# Minibinder edits against a PadR N-terminal domain-containing transcription regulator

Target sequence: MGNSKLYRGSLHTIILKLLEEHGKMYGYEITQKVKEITKGELNITEGALYPALHKLEAEELLDVEIAKVENRLRKYYKLTEKGSIETESKLKELEEYIRNMHTLVNAKWSI

Starting binder: SEEEEDARTMAALAAEDPEKAFNFLFLRTKALSKVAEGEIHLSRKTIERLFRIIYRLLDALKR

A model of the two together, with the target as the first chain:
């Protein structure tokens, strides 16, 4: 399995895992959760978030639901069955990629 | 001022690709590979801080 495939899906994997953990979420909630977890050090922009959500929807890994709650239309995202199945393997692949990069970067200081 | 130079380098990388604003350091950018290949230089302190953030995120996602 090539590292290039894992690298392309990094933001996608984070989105999928958050949806698995928290159920359906609004796009804003996704950005806020990452900000909370990283204590404000990583912030997802709308320009990064929504293209990623669109790609995940096109790959049938998540769905968009529009619901009327208290006379407001709300758009939220949730995993499909396919998305639920693929999330754990994608997280494992992301972890391996990150550890490999950490090793390579640290190796430069060993010489 | 290594931290100031590192901040300018990171900002330049984020500006190359709008999606890099989130993915700047490790997820969707080539920043880490560029560091590993010697193409850009970030201080050891900066790299250690970045991996600390990354592992915090990974740990929270695995709960």
């Amino acid at each position: 399995m090539g590292n290039s495939k894992l690298y392309r899906g990094s933001l996608h994997t984070i989105i999928l895992k958050l949806l698995e953990e928290h159920g359906k979420m609004y796009g804003y909630e996704i950005t806020q959760k990452v900000k909370e977890i990283t204590k404000g050090e990583l912030n997802i922009t709308e320009g990064a978030l929504y293209p990623a959500l669109h790609k995940l929807e096109a790959e049938e890994l998540l769905d968009v639901e529009i619901a009327k709650v208290e006379n407001r239309l709300r758009k939220y995202y949730k995993l499909t069955e396919k998305g639920s199945i693929e999330t754990e393997s994608k997280l494992k692949e992301l972890e391996e990629y990150i550890r490999n990069m950490h090793t390579l970067v640290n190796a430069k200081w060993s010489i | 001022s290594e931290e100031e130079e590192d901040a300018r380098t990171m900002a330049a990388l984020a500006a190359e690709d709008p999606e890099k604003a989130f993915n700047f350091l490790f997820l969707r950018t080539k920043a880490l590979s560029k560091v590993a290949e010697g193409e850009i230089h970030l201080s050891r302190k900066t790299i250690e801080r970045l991996f600390r953030i990354i592992y915090r995120l990974l740990d929270a996602l695995k709960r």

All structures and binding outcomes here are computational predictions, and none has been measured.

## The binder's loop and helices 2 and 3

Round 1 combines F22V and R63H and is predicted to bind worse than the starting design. Binder F22, in the loop before helix 2, rests against target L11, L42 and I44, while the terminal R63 only grazes target E21. The variant has no reliable pose. The smaller valine may cover that hydrophobic patch poorly, but the edits are not separated.

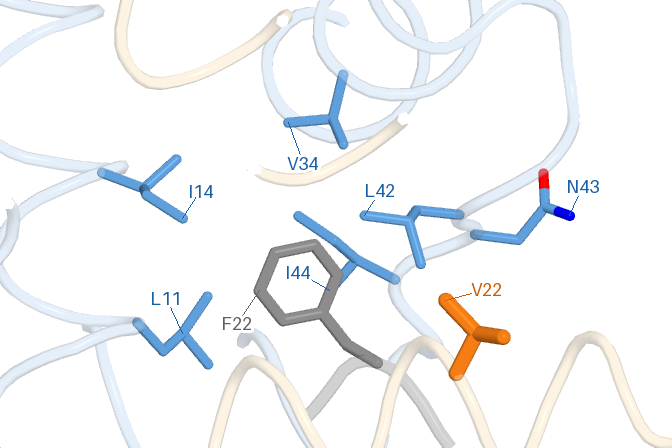
F22V overlaid on the earlier pose near target L11, L42 and I44, with the old side chain gray, the new one orange and target residues blue. In every panel, a dashed line is a polar contact in that particular model; only those that persist from model to model count as bonds in the text.

In round 2, R56F is expected to reduce affinity sharply. Binder R56, on helix 3, lies near the like charge of target K39, yet removing that apparent repulsion leaves the model unable to place the binder confidently. The contacts do not explain the loss.

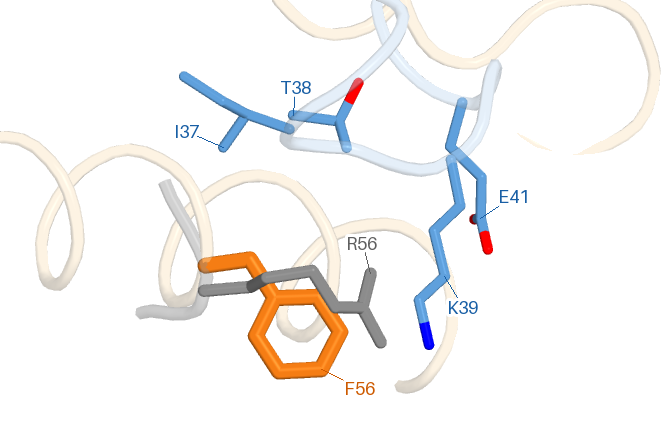
R56F overlaid on the earlier pose near target I37, T38, K39 and E41.

Round 3 tests T29I, on helix 2, which is expected to be a much weaker binder. The threonine only brushes target Y7, and the variant has no dependable pose. So marginal a contact offers no clear explanation.

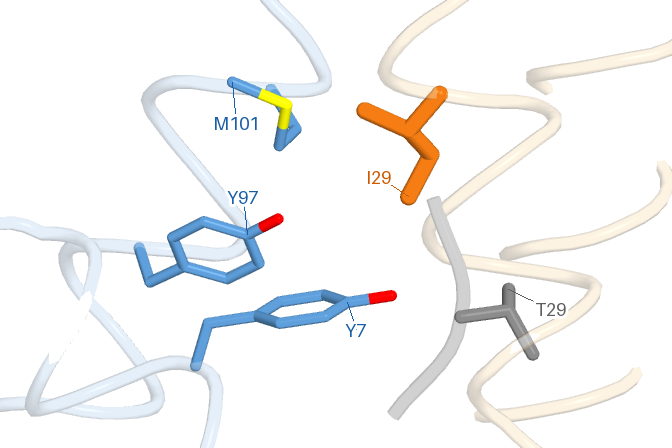
T29I overlaid on the earlier pose near target Y7, Y97 and M101.

## Helix 3 and the target's C-terminal region

With Y55M, the round 4 design is less likely to bind, by the model. Binder Y55 lies against target I98 and H102 and hydrogen-bonds to the histidine. The variant's placement is uncertain, but flexible methionine may be a poor substitute for a flat aromatic ring.

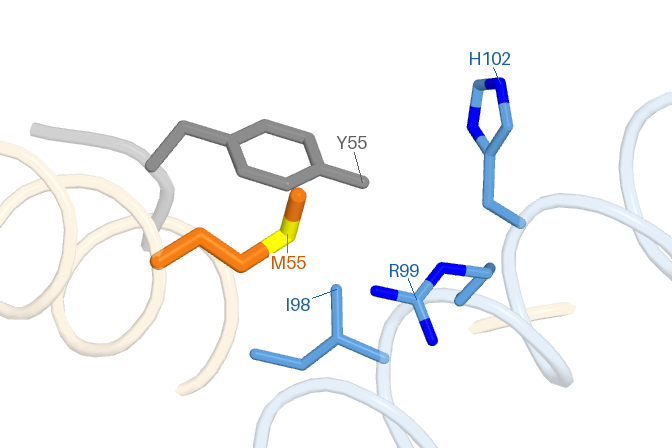
Y55M with target I98, R99 and H102.

Round 5 pairs F51L with L58F and is predicted to bind far worse. Binder F51 covers target I98, M101 and H102, and binder L58 meets target L94, E95 and I98. No convincing complex emerges. Shrinking one side chain and enlarging the other could each disturb the fit along this target helix.

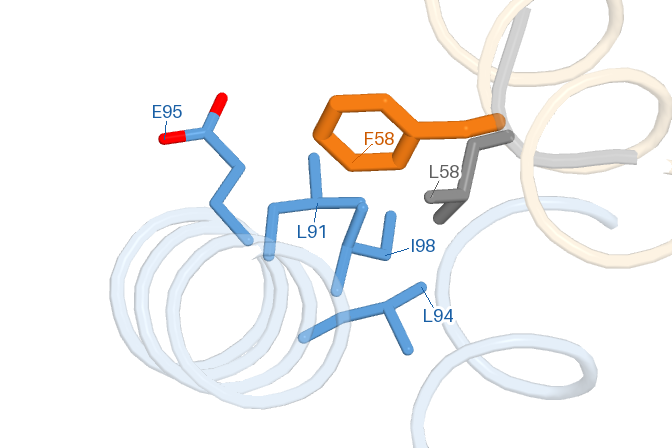
L58F with target L91, L94, E95 and I98.

F51H alone, in round 6, is expected to reduce affinity greatly. Histidine keeps a ring but is smaller and more polar, and the pose becomes unreliable. This suggests that the surface around target I98 and M101 needs a large, nonpolar partner.

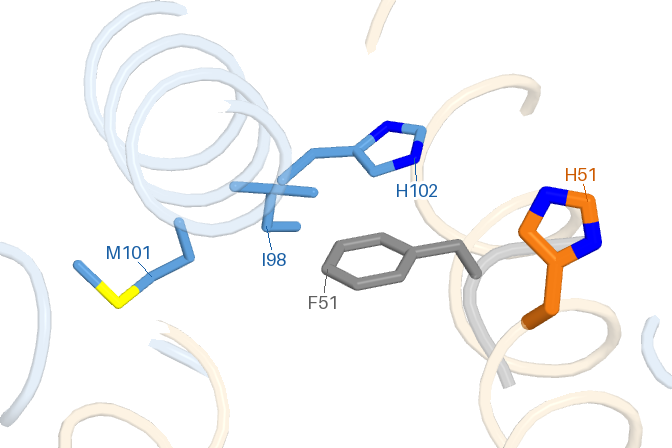
F51H overlaid on the earlier pose near target I98, M101 and H102.

Round 7 introduces E37A and K62R, which together are expected to enhance affinity. Binder position 37 makes no consistent target contact either way. Binder K62 forms a salt bridge with target E95, whereas arginine bridges both E88 and E95 and lies against L91. Its broad guanidinium group plausibly suits this acidic patch. Both edits enter the current lead.

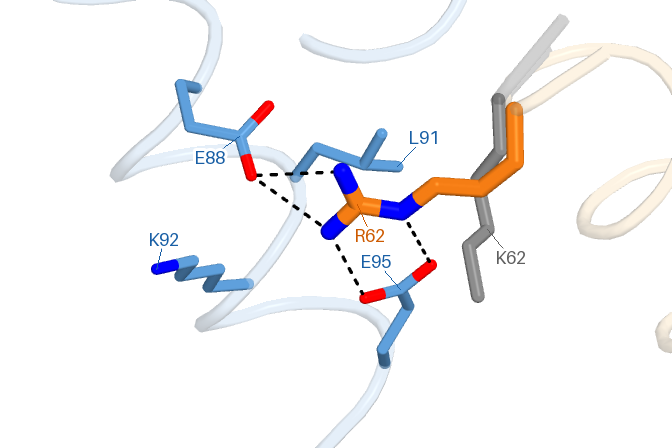
K62R with target E88, L91, K92 and E95.

## The target loop and neighboring helical contacts

In round 8, F22D with F24E is predicted to bind better. Neither phenylalanine holds a steady target contact in the current lead. Binder D22 now touches target T45, and binder E24 lies along target L42 and N43, hydrogen-bonding to the N43 backbone. The pose also shifts: binder N23 reaches target L11 and A48, and binder L25 reaches target S10, while binder R49 loses its salt bridge to target E41 and binder L58 leaves target L94. The gain may reflect this reseating as much as either side chain. Both edits are kept.

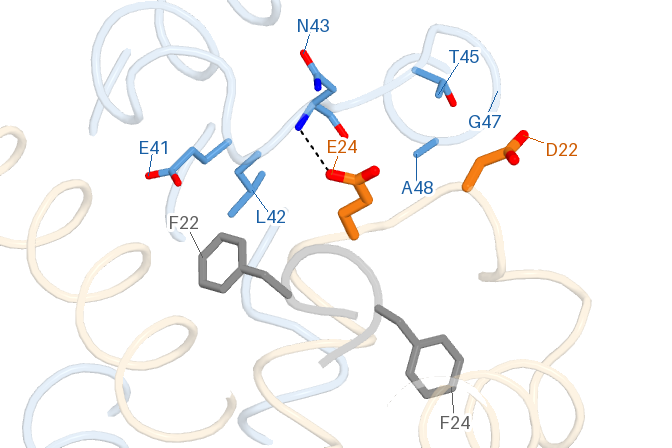
F24E and F22D with target L42, N43, T45 and A48.

Round 9 makes the reversion R62K and is expected to be a weaker binder. Lysine retains the salt bridge to target E95 but loses E88 and L91, and it sits near the positive charge of target R99 instead of K17. This isolated edit supports a contribution from arginine in round 7.

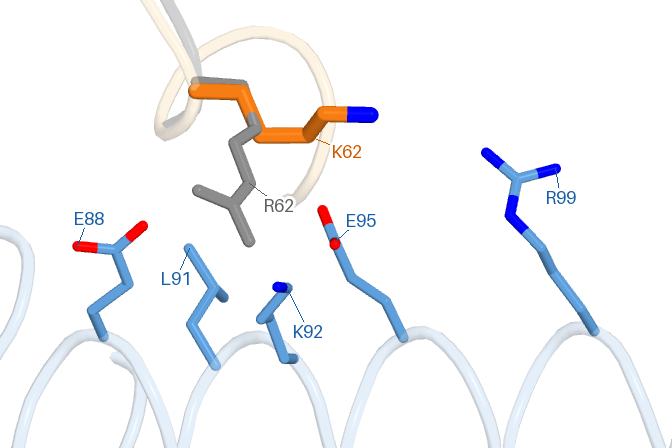
R62K with target E88, L91, E95 and R99.

The round 10 combination of L32I, E48K and F51Y is far less likely to bind, by the model. In the current lead, binder L32 contacts target M101, binder E48 contacts target W109, and binder F51 reaches target V105 as well as I98, M101 and H102. The variant cannot be placed reliably. A hydroxyl may be unwelcome at position 51, although any of the edits could be responsible.

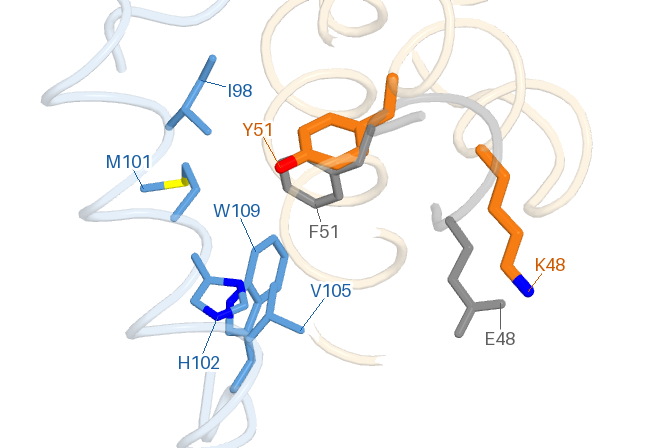
F51Y and E48K with target I98, M101, H102, V105 and W109.

I53K, in round 11, leaves predicted affinity about the same. Binder I53 nestles against target T38, E41 and L42, while lysine only skims E41. Binder N23 moves from target L11 and A48 to Y7, binder E24 loses its hydrogen bond, and binder T29 and K30 reach target L6 and N3, respectively. These changes may offset one another, and the current lead keeps isoleucine.

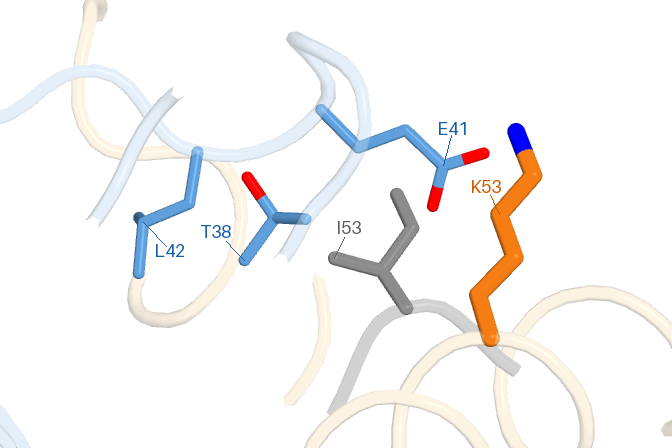
I53K with target T38, E41 and L42.

Round 12 combines A37E, I54F and R62K and is predicted to bind worse. Binder position 37 loses a faint contact with target K108, and position 54 meets target I98 with either side chain. Lysine again gives up target E88 and L91, and binder positions 22 to 24 lose some packing. Because R62K is unfavorable alone, the result says little about F54.

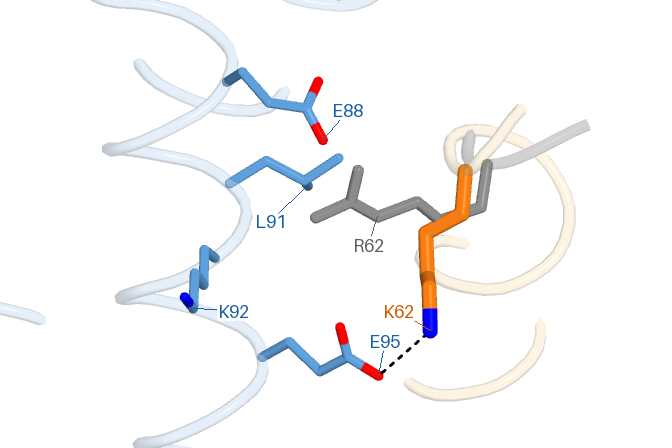
R62K with target E88, L91, K92 and E95.

## Helix 2, its flanking loops and the adjoining face of helix 3

In round 13, D22R with S33L is expected to reduce affinity severely. Binder D22 touches target T45, and binder S33 sits against target Y7 while hydrogen-bonding to Y97. The variant lacks a trustworthy pose. Leucine cannot make that side-chain bond, and arginine brings bulk and positive charge toward target R8, so either could contribute.

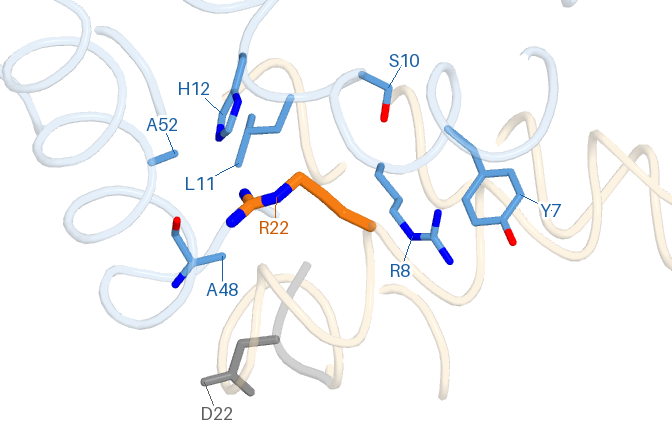
D22R overlaid on the earlier pose near target Y7, R8, L11 and A48.

G38A and F51V, in round 14, give what is expected to be a much weaker binder, with no well-defined pose. Binder G38, in the loop after helix 2, hardly reaches target K108. Alanine may restrict that loop, while valine probably cannot span target I98 to V105 as phenylalanine does.

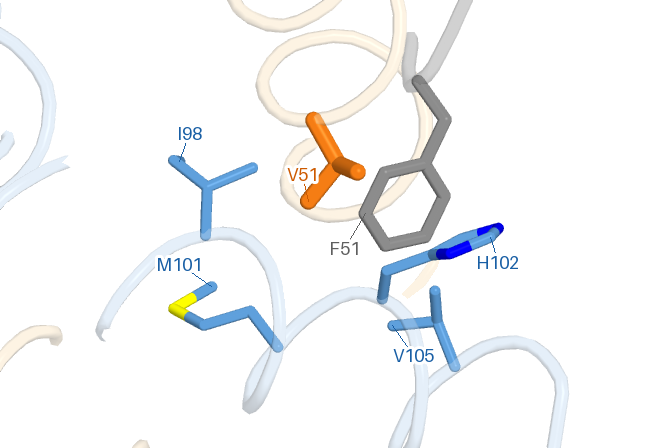
F51V with target I98, M101, H102 and V105.

Round 15 joins K30R to F51T and is predicted to bind far worse. Binder K30 rests on target Y7, and the variant's pose is unresolved. Small, polar threonine is the likelier cause, given the result for F51H, though it is not tested alone.

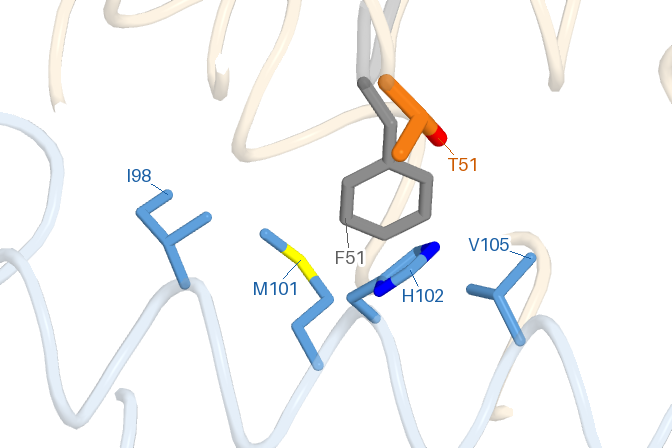
F51T with target I98, M101, H102 and V105.

With D22G, K30E and Y55F, the round 16 design is more likely to bind, by the model. Binder G22 forms a backbone-to-backbone hydrogen bond with target T45, perhaps helped by glycine's flexibility. Binder E30 loses contact with target Y7. Binder F55 gives up the hydrogen bond to target H102 but lies against I98, R99 and H102, suggesting that the ring matters more than the hydroxyl. Elsewhere, binder T29 gains target I98, and binder A36 leaves target M101 and L104. All three edits carry forward, with their individual effects unknown.

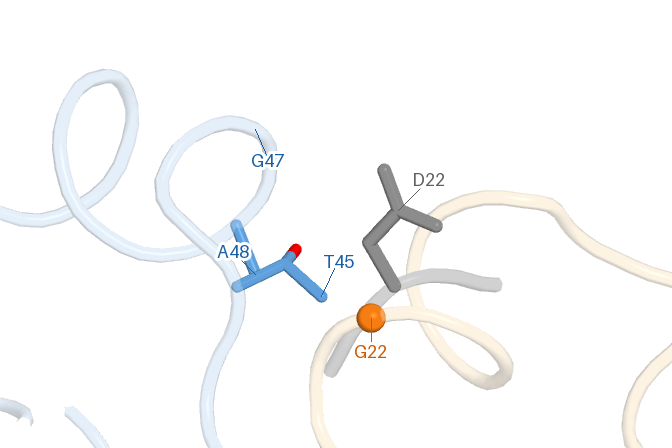
D22G with target T45, G47 and A48.

Round 17 repeats T29I, which is now expected to enhance affinity. Threonine contacts target I98, while isoleucine extends to Y7 and Y97 as well, although binder L58 loses a recently regained contact with target L94. The contrast with round 3 suggests that the intervening edits have brought position 29 into a hydrophobic site that a larger side chain can fill. I29 is retained.

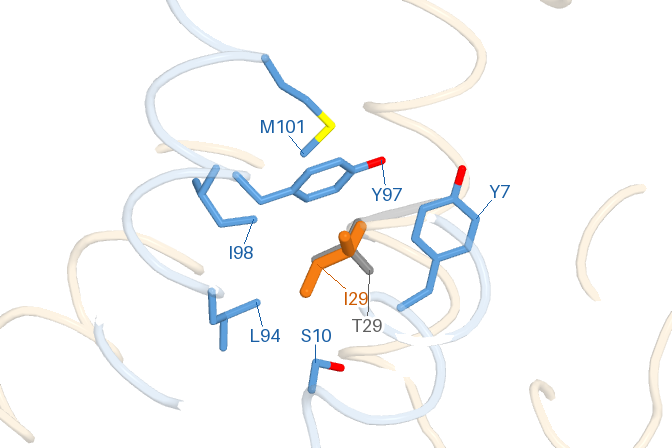
T29I with target Y7, L94, Y97 and I98.

Round 18 brings together R28M, E30K and A37E and is predicted to bind better. Binder R28 hydrogen-bonds to the backbone of target E41, whereas methionine offers a nonpolar contact with target L42. Binder K30 lies against target Y7, as E30 does in the current lead, and binder E37 has no persistent contact. Methionine is a plausible but unisolated source of the gain. This design becomes the current lead.

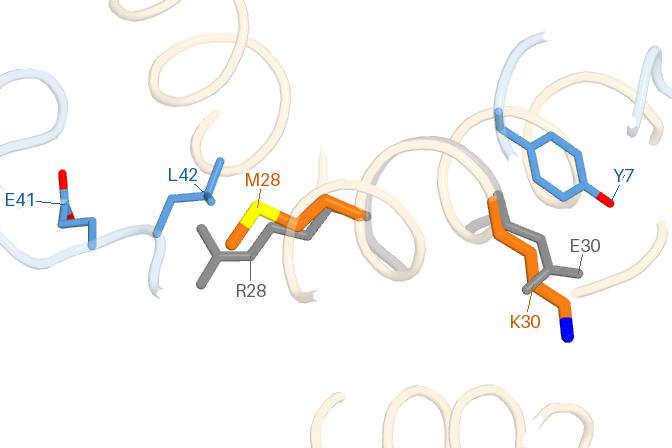
R28M and E30K with target Y7, E41 and L42.

In round 19, K20Q with I47L is expected to leave affinity essentially unchanged. Glutamine removes the binder's positive charge near target R8 but scarcely contacts it, and leucine meets target W109 just as isoleucine does. Neither edit is adopted.

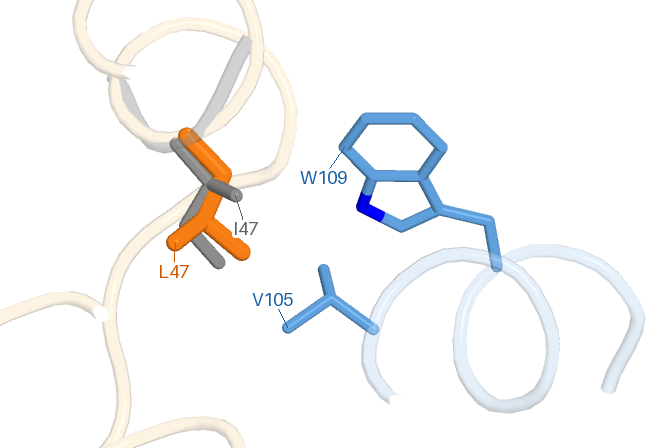
I47L with target V105 and W109.

## The complete interface

The round 18 design is the best overall and is predicted to bind far better than the start, with a confidently modelled interface. Its net edits are F22G, F24E, R28M, T29I, Y55F and K62R.

Final binder: SEEEEDARTMAALAAEDPEKAGNELFLMIKALSKVAEGEIHLSRKTIERLFRIIFRLLDALRR

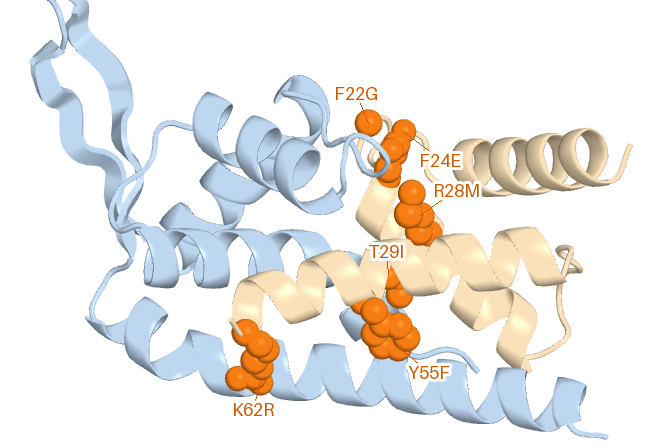
The whole final complex, with the target pale blue, the binder pale orange and side chains that differ from the start as orange spheres.

The predictions favor hydrophobic coverage of the target helix bearing Y97, I98, M101, H102 and V105. That means phenylalanine at binder position 51, an aromatic ring at 55 and, once helix 2 is suitably seated, isoleucine at 29. At the acidic patch of target E88 and E95, they favor arginine over lysine at binder position 62.

The target loop from L42 to T45 appears suited to backbone hydrogen bonds from binder G22 and E24 and nonpolar contact from binder M28, although these edits arrive only in combinations. Binder L57 and L61, which cover target I14 and its neighbors, remain untested. Positions 20, 47 and 53 appear to tolerate the substitutions tried.

The predictions argue against replacing binder F51, since every variant doing so fares far worse, and against methionine at 55 or phenylalanine at 56. Binder R56 forms a salt bridge with target E41 in the final model, so a nearby like charge is not reason enough to remove a residue. An edit that is unfavorable in one pose may also merit another test after the pose shifts.